Side-chain swaps in a minibinder against a Micromonospora SCP-2 sterol transfer family protein

The target is an SCP-2 sterol transfer family protein from Micromonospora.

Target sequence: MADPIAEFFTALTLRHDTAVRKITGTIRCDLVADGRIEYWFVDIKDGDMDVSREKRDADCLIRADKTLFRRFVTGEGNAMVAWLGYRIYIAGRTDLFRAFERLFPGPVGARDPRNLAGGPGSLAR

Starting binder sequence: GKRLERIGFIIIYRDDDVNITVLIGVNAGFFDDDDNDDEPVYTLVVVVLKGDEIIDQYYARDGTKKEQKQLVKKILKLL

The two are predicted to dock like this:
């Protein structure tokens, strides 16, 4: 596998993911690399997802550096964290962004707050 | 001083005395919903910034709204 971004989007058409089961809308991802924009268009209808490379107006626009987006699809970053930290641009229906974000892996470096009560030396395992 | 703001679903806690900002996002979704299609589950994301740098982050998937709110309180007590 040479392109984790393409693999992520291609796999969306094969998923029956409950994370977006009650979602209908369109998302366009603008991935910026070296002065160029790569487009991915996602059409979600009651959880069924179709993906294309068309530059179409969408209900939700997500724009990010391609290098940063690659981190989202590999679990090395999180799109919600990036948005809260002002690293990506979101326009339109932000509820679609929130639903779409659940399709990424969770960030590898984030801590699970459920484990904090065990203390720093929990040696939990 | 200390301030709390809300921008949509995001809560921003700011402590100017130590230059700490905490961004708290609770994002609704539906996961493994055979038991109750109308009850959402929530993903909690918390980002802790010192100045412009992320110094900590927390992630908890598939909690109820009440559980995620309790986790927020737990995190804030540690800061």
């Amino acid at each position: 596998m040479a392109d984790p971004i393409a693999e992520f989007f291609t796999a969306l058409t094969l998923r029956h993911d409950t994370a977006v089961r009650k979602i209908t809308g369109t998302i366009r991802c603008d991935l910026v690399a070296d002065g160029r924009i790569e487009y991915w268009f996602v059409d979600i209808k009651d959880g069924d997802m179709d993906v294309s490379r068309e530059k179409r107006d969408a209900d939700c626009l997500i724009r990010a550096d391609k290098t940063l987006f690659r981190r989202f699809v590999t679990g090395e970053g999180n799109a919600m964290v990036a948005w809260l930290g002002y690293r990506i641009y979101i326009a339109g229906r932000t509820d679609l962004f929130r639903a779409f974000e659940r399709l990424f892996p969770g960030p590898v470096g984030a801590r699970d707050p459920r484990n904090l009560a065990g203390g720093p030396g929990s040696l939990a395992r | 001083g200390k301030r709390l703001e809300r921008i949509g679903f995001i809560i921003i806690y700011r402590d100017d005395d130590v230059n700490i900002t905490v961004l708290i996002g609770v994002n609704a979704g539906f996961f493994d919903d055979d038991d109750n299609d109308d009850e959402p589950v929530y993903t909690l994301v918390v980002v802790v910034l010192k100045g412009d740098e992320i110094i900590d982050q927390y992630y908890a998937r598939d909690g109820t709204k009440k559980e995620q709110k309790q986790l927020v309180k737990k995190i804030l007590k540690l800061l």

All structures and binding effects described here are computed predictions, not measurements.

The Tyr59Ser/Asp62Pro variant shows poorer predicted binding than the starting design. Both positions lie in binder strand 5, where Tyr59 rests against target Gly106 and Pro107 and shares a backbone hydrogen bond with target Arg111, while Asp62 only grazes target Arg114. The variant cannot be placed reliably on the target. Serine removes the ring and proline tends to disrupt strands, so either swap could be responsible.

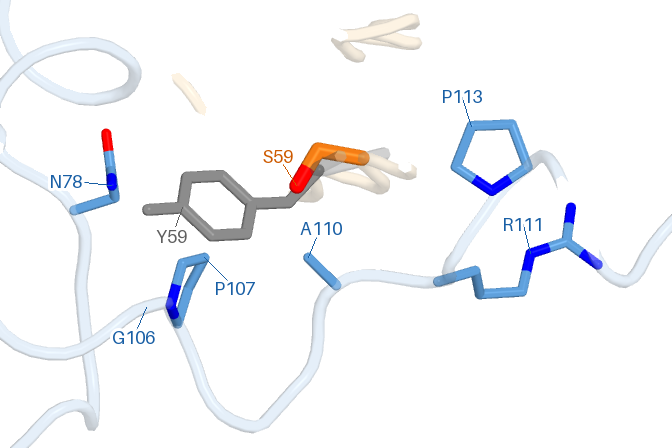
Tyr59Ser is overlaid on the earlier design's pose, with the old side chain gray, the new one orange, and target Asn78, Gly106, Pro107, Ala110, Arg111 and Pro113 blue. Each close-up shows one of several predicted models, with close polar atoms joined by dashes; the text goes by what most predictions agree on, which may be fewer bonds.

Modelling suggests that Leu23Ile leaves affinity for the target lower than before. In the starting design, Leu23 of binder strand 3 lies against target Leu84. No dependable pose emerges for the variant, but because isoleucine is just as large and hydrophobic, the difference may be one of shape.

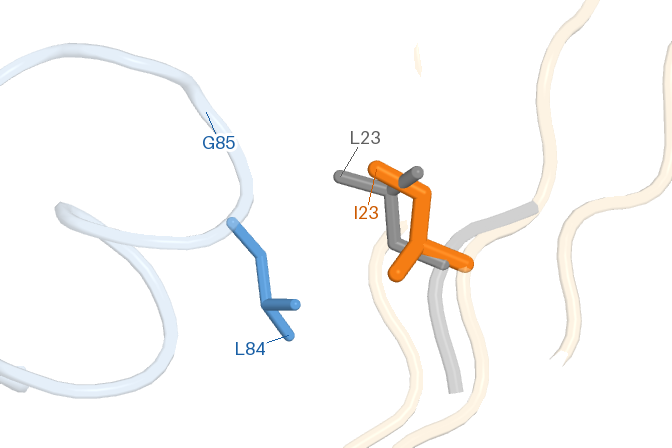
Leu23Ile is overlaid on the earlier design's pose beside target Leu84 and Gly85.

If the binder acquires Tyr59Ile, the complex is expected to be less stable. The variant's placement is again uncertain, so its contacts are unknown. A branched aliphatic side chain may be a poor substitute for tyrosine against the target loop at Gly106 and Pro107.

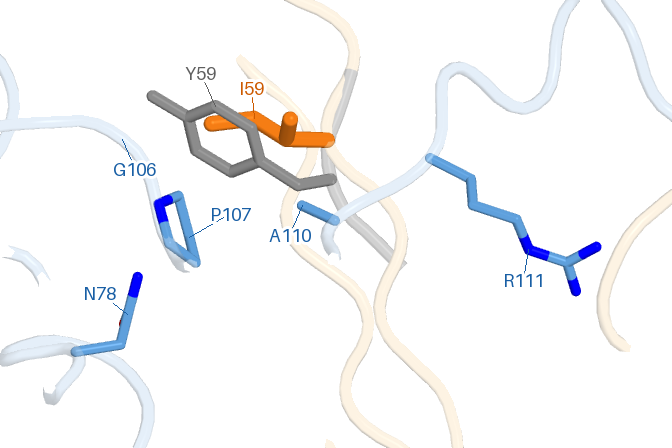
Tyr59Ile is shown with target Asn78, Gly106, Pro107, Ala110 and Arg111.

With Leu23Tyr/Tyr59Phe in place, the binder is predicted to underperform the running best, which is still the starting design. One swap puts a bulky ring where leucine met target Leu84, and the other takes the hydroxyl from the ring beside target Gly106 and Pro107. This design also lacks a trustworthy pose, and the two effects cannot be separated.

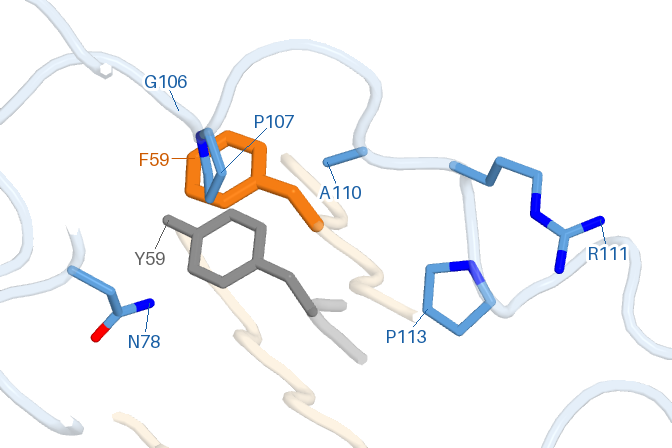
Tyr59Phe is shown with target Asn78, Gly106, Pro107, Ala110, Arg111 and Pro113.

The binder is altered by Phe9Asp/Val41Asp, and its predicted grip on the target tightens greatly. Both positions are in binder loops. Phe9 lay against target Met80, Trp83 and Arg98, whereas Asp9 only brushes Arg98. Val41 hardly reached target Arg102, but Asp41 sits against target Thr18 and forms a salt bridge with Arg21. Elsewhere, binder Ile10 gains contact with target Arg98, and binder Lys74 and Ile75 lose their contacts with target Pro113. Added negative charge plausibly suits this arginine-rich surface, although neither swap is tested alone. Both are carried forward in the new running best.

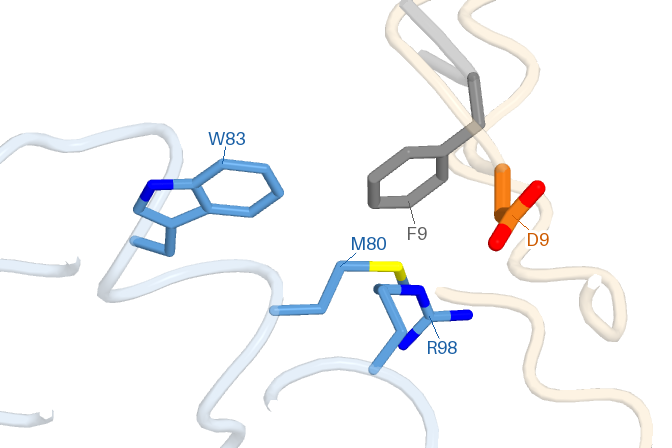
Phe9Asp is shown with target Met80, Trp83 and Arg98.

The Tyr59Phe variant of this design shows poorer computed binding. Phenylalanine keeps the backbone hydrogen bond with target Arg111 but loses the packing against Gly106 and Pro107. Since only the hydroxyl is removed, that group probably helps seat the ring on the target loop.

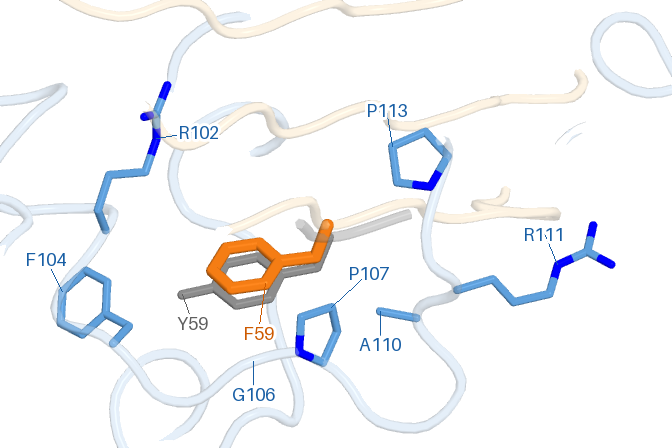
Tyr59Phe is shown among target residues including Phe104, Gly106, Pro107 and Arg111.

The prediction is that Gly25Trp/Asn27Leu leaves affinity far lower than before. Gly25, in binder strand 3, made a backbone hydrogen bond to target Arg102; tryptophan instead contacts target Asn78 and Met80 and hydrogen-bonds to Glu101. In the following binder loop, Leu27 keeps the asparagine's contact with target Arg102 and adds Glu101. Further contacts appear elsewhere, but binder Ile10 parts from target Trp83, binder Asp41 from target Thr18, and binder Glu39 from its salt bridge with target Lys22. The extra bulk may shift the binder away from more useful interactions.

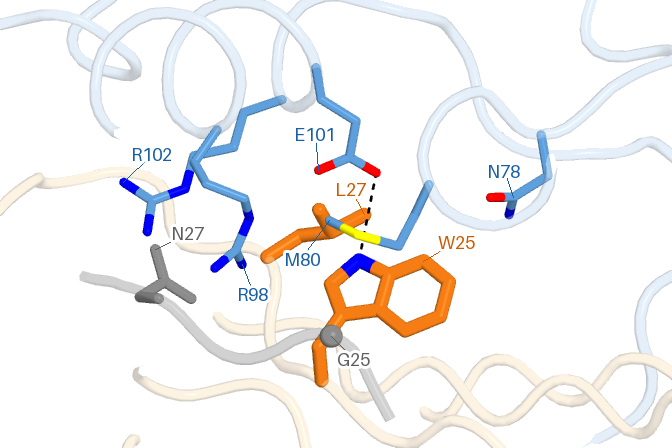
Gly25Trp/Asn27Leu is shown with target Asn78, Met80, Arg98, Glu101 and Arg102.

Should the binder acquire Asp41Thr, the complex is expected to be much less stable. Threonine still touches target Thr18 and adds a backbone hydrogen bond to it, but cannot form the salt bridge with target Arg21. Binder Glu39 pairs with that arginine instead, apparently without making up the loss. This single swap suggests that the charge matters specifically at position 41.

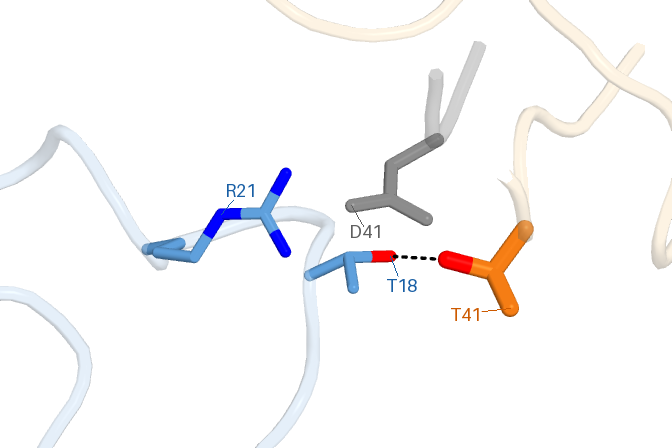
Asp41Thr is shown with target Thr18 and Arg21.

With Gly29Asp in place, the modelled binder appears to outbind the running best. The loop glycine had no persistent contact with the target, whereas aspartate forms a salt bridge with target Lys22. Binder Asp37 also pairs with that lysine and binder Tyr42 hydrogen-bonds to it, while binder Glu39 leaves it to lie against target Arg21. The gain probably reflects a better match between an acidic binder loop and a basic target loop. Gly29Asp joins the running best.

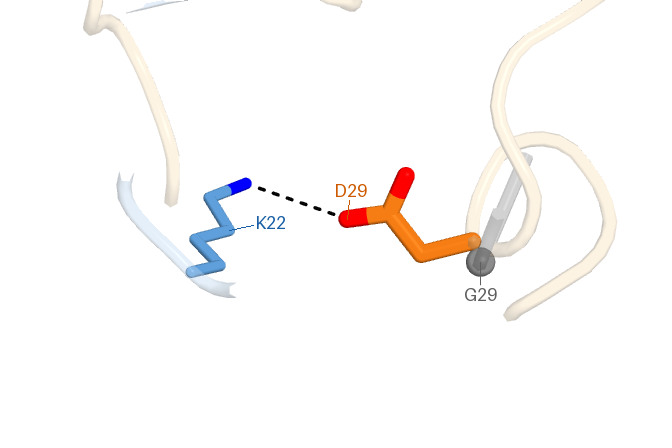
Gly29Asp is shown with target Lys22.

The binder is changed by Asp56Leu/Leu79Val, which loosens its predicted grip. In binder strand 5, Leu56 trades the aspartate's salt bridge with target Arg111 for packing against Arg111 and Leu123. At the binder's C terminus, the shorter Val79 gives up the contact that leucine made with target Leu123. Binder Lys74 gains a hydrogen bond to the backbone of target Leu116, but binder Val45 loses target Met80 and binder Tyr58 loses its hydrogen bond to target Arg111. Either swap could account for the decline.

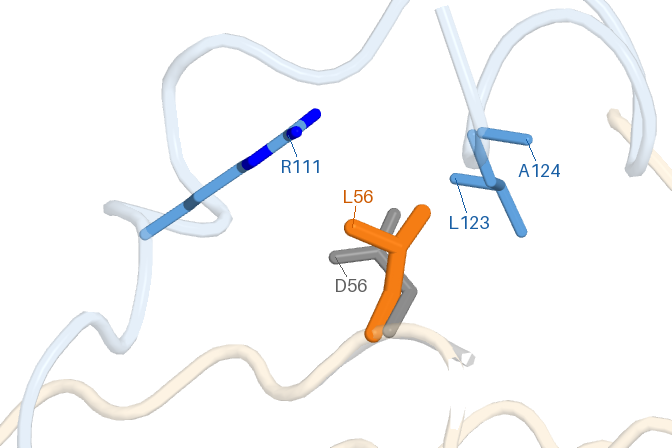
Asp56Leu is shown with target Arg111, Leu123 and Ala124.

The Asp52Glu/Lys74Ser variant shows essentially unchanged predicted binding. Binder loop position 52 makes no lasting target contact with either acid. In the binder helix, serine drops the contact of Lys74 with target Ala117, and the hydrogen bond from binder Tyr42 to target Lys22 also disappears. These interactions seem to contribute little, and the swaps are not kept.

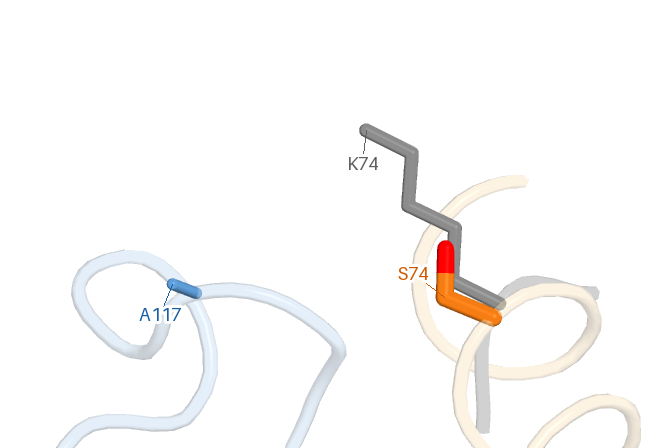
Lys74Ser is shown with target Ala117.

Modelling suggests that Ile12Glu lowers affinity sharply. This position in binder strand 2 only skims target Leu84 with either side chain, so its own contacts do not explain the result. Farther away, binder Asp9, Asp41 and Arg61 lose salt bridges with target Arg98, Arg21 and Asp17, respectively, although other contacts form, including a bridge from binder Glu39 to target Arg21. A charge in this hydrophobic stretch may disturb the binder's sheet or the way it sits on the target.

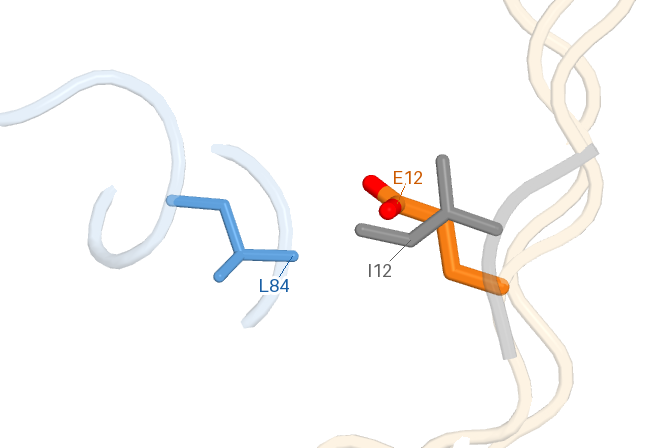
Ile12Glu is shown with target Leu84.

Assuming the binder acquires Val47Ile, the complex is predicted to be far less stable. Val47, in binder strand 4, rests on target Val81, and isoleucine keeps that contact while also reaching target Asn78. No lost contact accounts for so large a drop. One possibility is that the site has no room for the extra carbon.

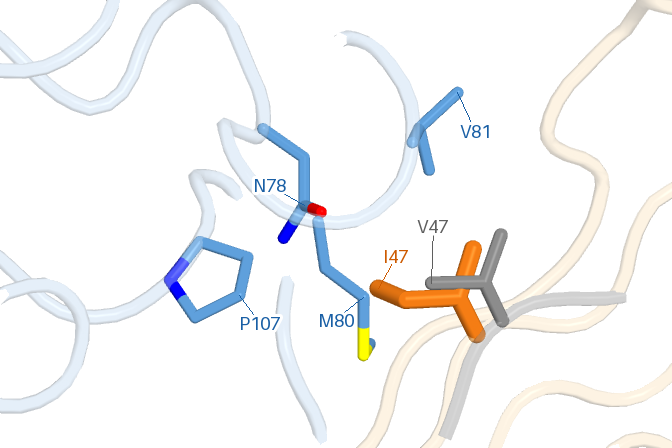
Val47Ile is shown with target Asn78, Met80, Val81 and Pro107.

With Val45Glu in place, the binder is predicted to outbind the running best. Also in strand 4, glutamate preserves the valine's packing against target Met80 and adds a hydrogen bond to target Asn78. Its methylene groups can offer a nonpolar surface while its tip reaches a polar partner. That seems to outweigh both the nearby negative charge of target Glu101 and the loss of the hydrogen bond between binder Tyr42 and target Lys22. Val45Glu is carried forward.

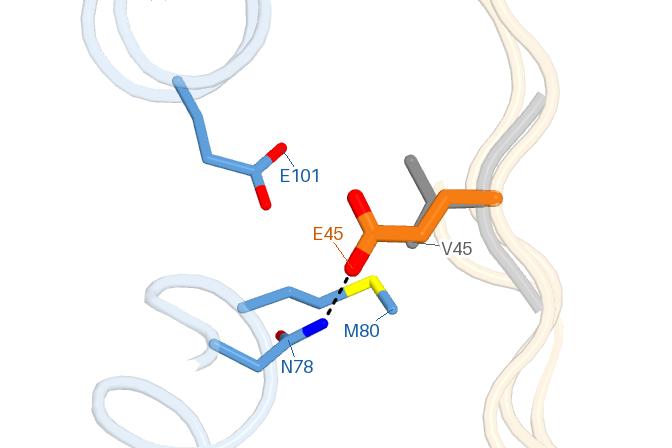
Val45Glu is shown with target Asn78, Met80 and Glu101.

The binder is altered by Ala60Ile, and its computed grip loosens. Ala60, in strand 5, sits against target Pro113. Isoleucine touches both Pro113 and Arg114, and binder Asp56 gains contact with target Leu123. These additions do not explain the decline, though a larger side chain might strain the neighbouring backbone pairing with target Arg111.

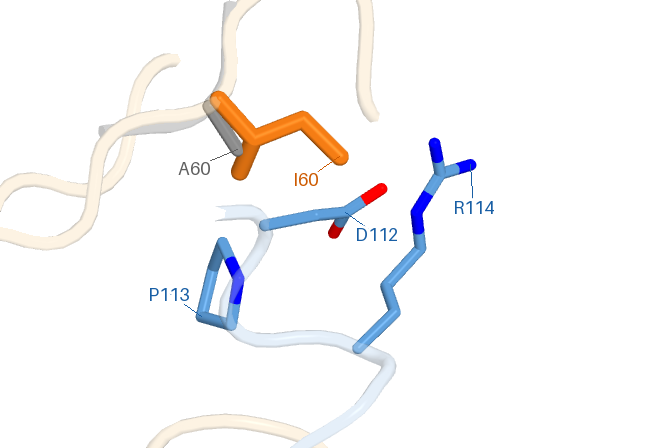
Ala60Ile is shown with target Asp112, Pro113 and Arg114.

The Asp9Tyr/Gln57Trp variant shows weaker predicted binding. In the running best, binder Asp9 forms salt bridges with target Arg98 and Arg102; tyrosine retains only packing against Arg98. Gln57, in binder strand 5, contacts target Pro107 and Ala110 and pairs with the backbone of Arg111. Tryptophan loses that pairing and spreads over target Gly75, Gly77, Asn78, Gly106 and Pro107. Among other shifts, binder Ile7 and Ile12 gain hydrophobic contacts, while binder Asp37 loses its bridge to target Lys22. The lost polar interactions may outweigh the new packing, but neither swap can be singled out.

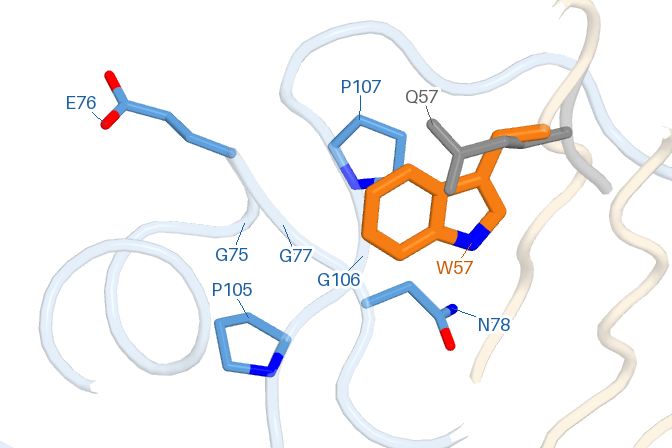
Gln57Trp is shown among target residues including Gly75, Gly77, Asn78, Gly106 and Pro107.

The model suggests that Asp56Ile/Gly63Ile leaves affinity higher than before. Both swaps are in binder strand 5. Ile56 replaces the salt bridge to target Arg111 with packing against Arg111, Ala124 and Arg125, while Ile63 just grazes target Arg114 where glycine had no stable contact. Binder Ile54 now meets target Val81, binder Gln57 hydrogen-bonds to target Asn78, and binder Tyr58 moves its hydrogen bond from target Arg111 to the backbone of Leu123. Closer packing on the target's C-terminal segment is a plausible cause. However, leucine at position 56 fared worse alongside Leu79Val, so side-chain shape or the accompanying swap may decide the result. Both swaps are kept.

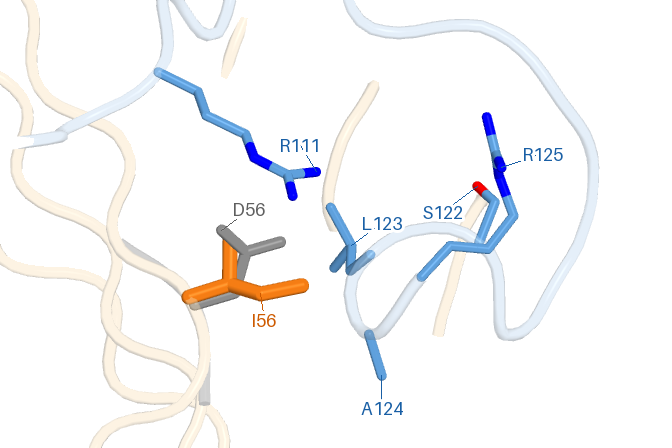
Asp56Ile is shown with target Arg111, Ser122, Leu123, Ala124 and Arg125.

The best design overall carries Phe9Asp/Gly29Asp/Val41Asp/Val45Glu/Asp56Ile/Gly63Ile. It is predicted to bind far better than the starting design, and its interface is modelled with confidence.

Final binder sequence: GKRLERIGDIIIYRDDDVNITVLIGVNADFFDDDDNDDEPDYTLEVVVLKGDEIIIQYYARDITKKEQKQLVKKILKLL

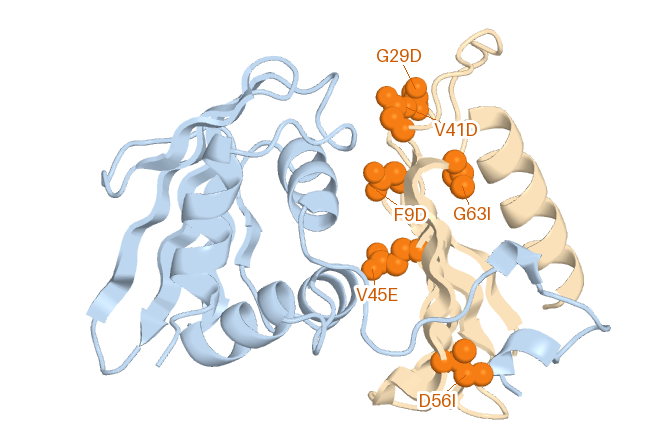
The whole final complex is shown with the target pale blue, the binder pale orange, and side chains that differ from the start as orange spheres.

For this target, the predictions favor acidic binder loops facing its basic residues. The clearest cases are binder Asp41 opposite target Arg21 and binder Asp29 opposite target Lys22; binder Asp9 opposite target Arg98 fits the pattern but is never changed alone. Against the target's helical patch of Met80, Val81, Trp83 and Leu84, they favor closely fitting aliphatic side chains, supplied by binder Ile10, Leu23 and Val47, with binder Glu45 reaching target Asn78 alongside.

Along binder strand 5, the predictions favor keeping the backbone pairing of Gln57 and Tyr59 with target Arg111, tyrosine itself at position 59, and a small residue at position 60. Isoleucines at binder positions 56 and 63 are favored as a pair, in a design whose helix and C terminus cover target Pro113, Leu116 and Leu123. The binder changes they disfavor are removing the charge at 41, adding an acid at 12, placing isoleucine at 23, 47 or 60, and introducing bulky hydrophobic residues at 25 and 27 together, even where such swaps add contacts.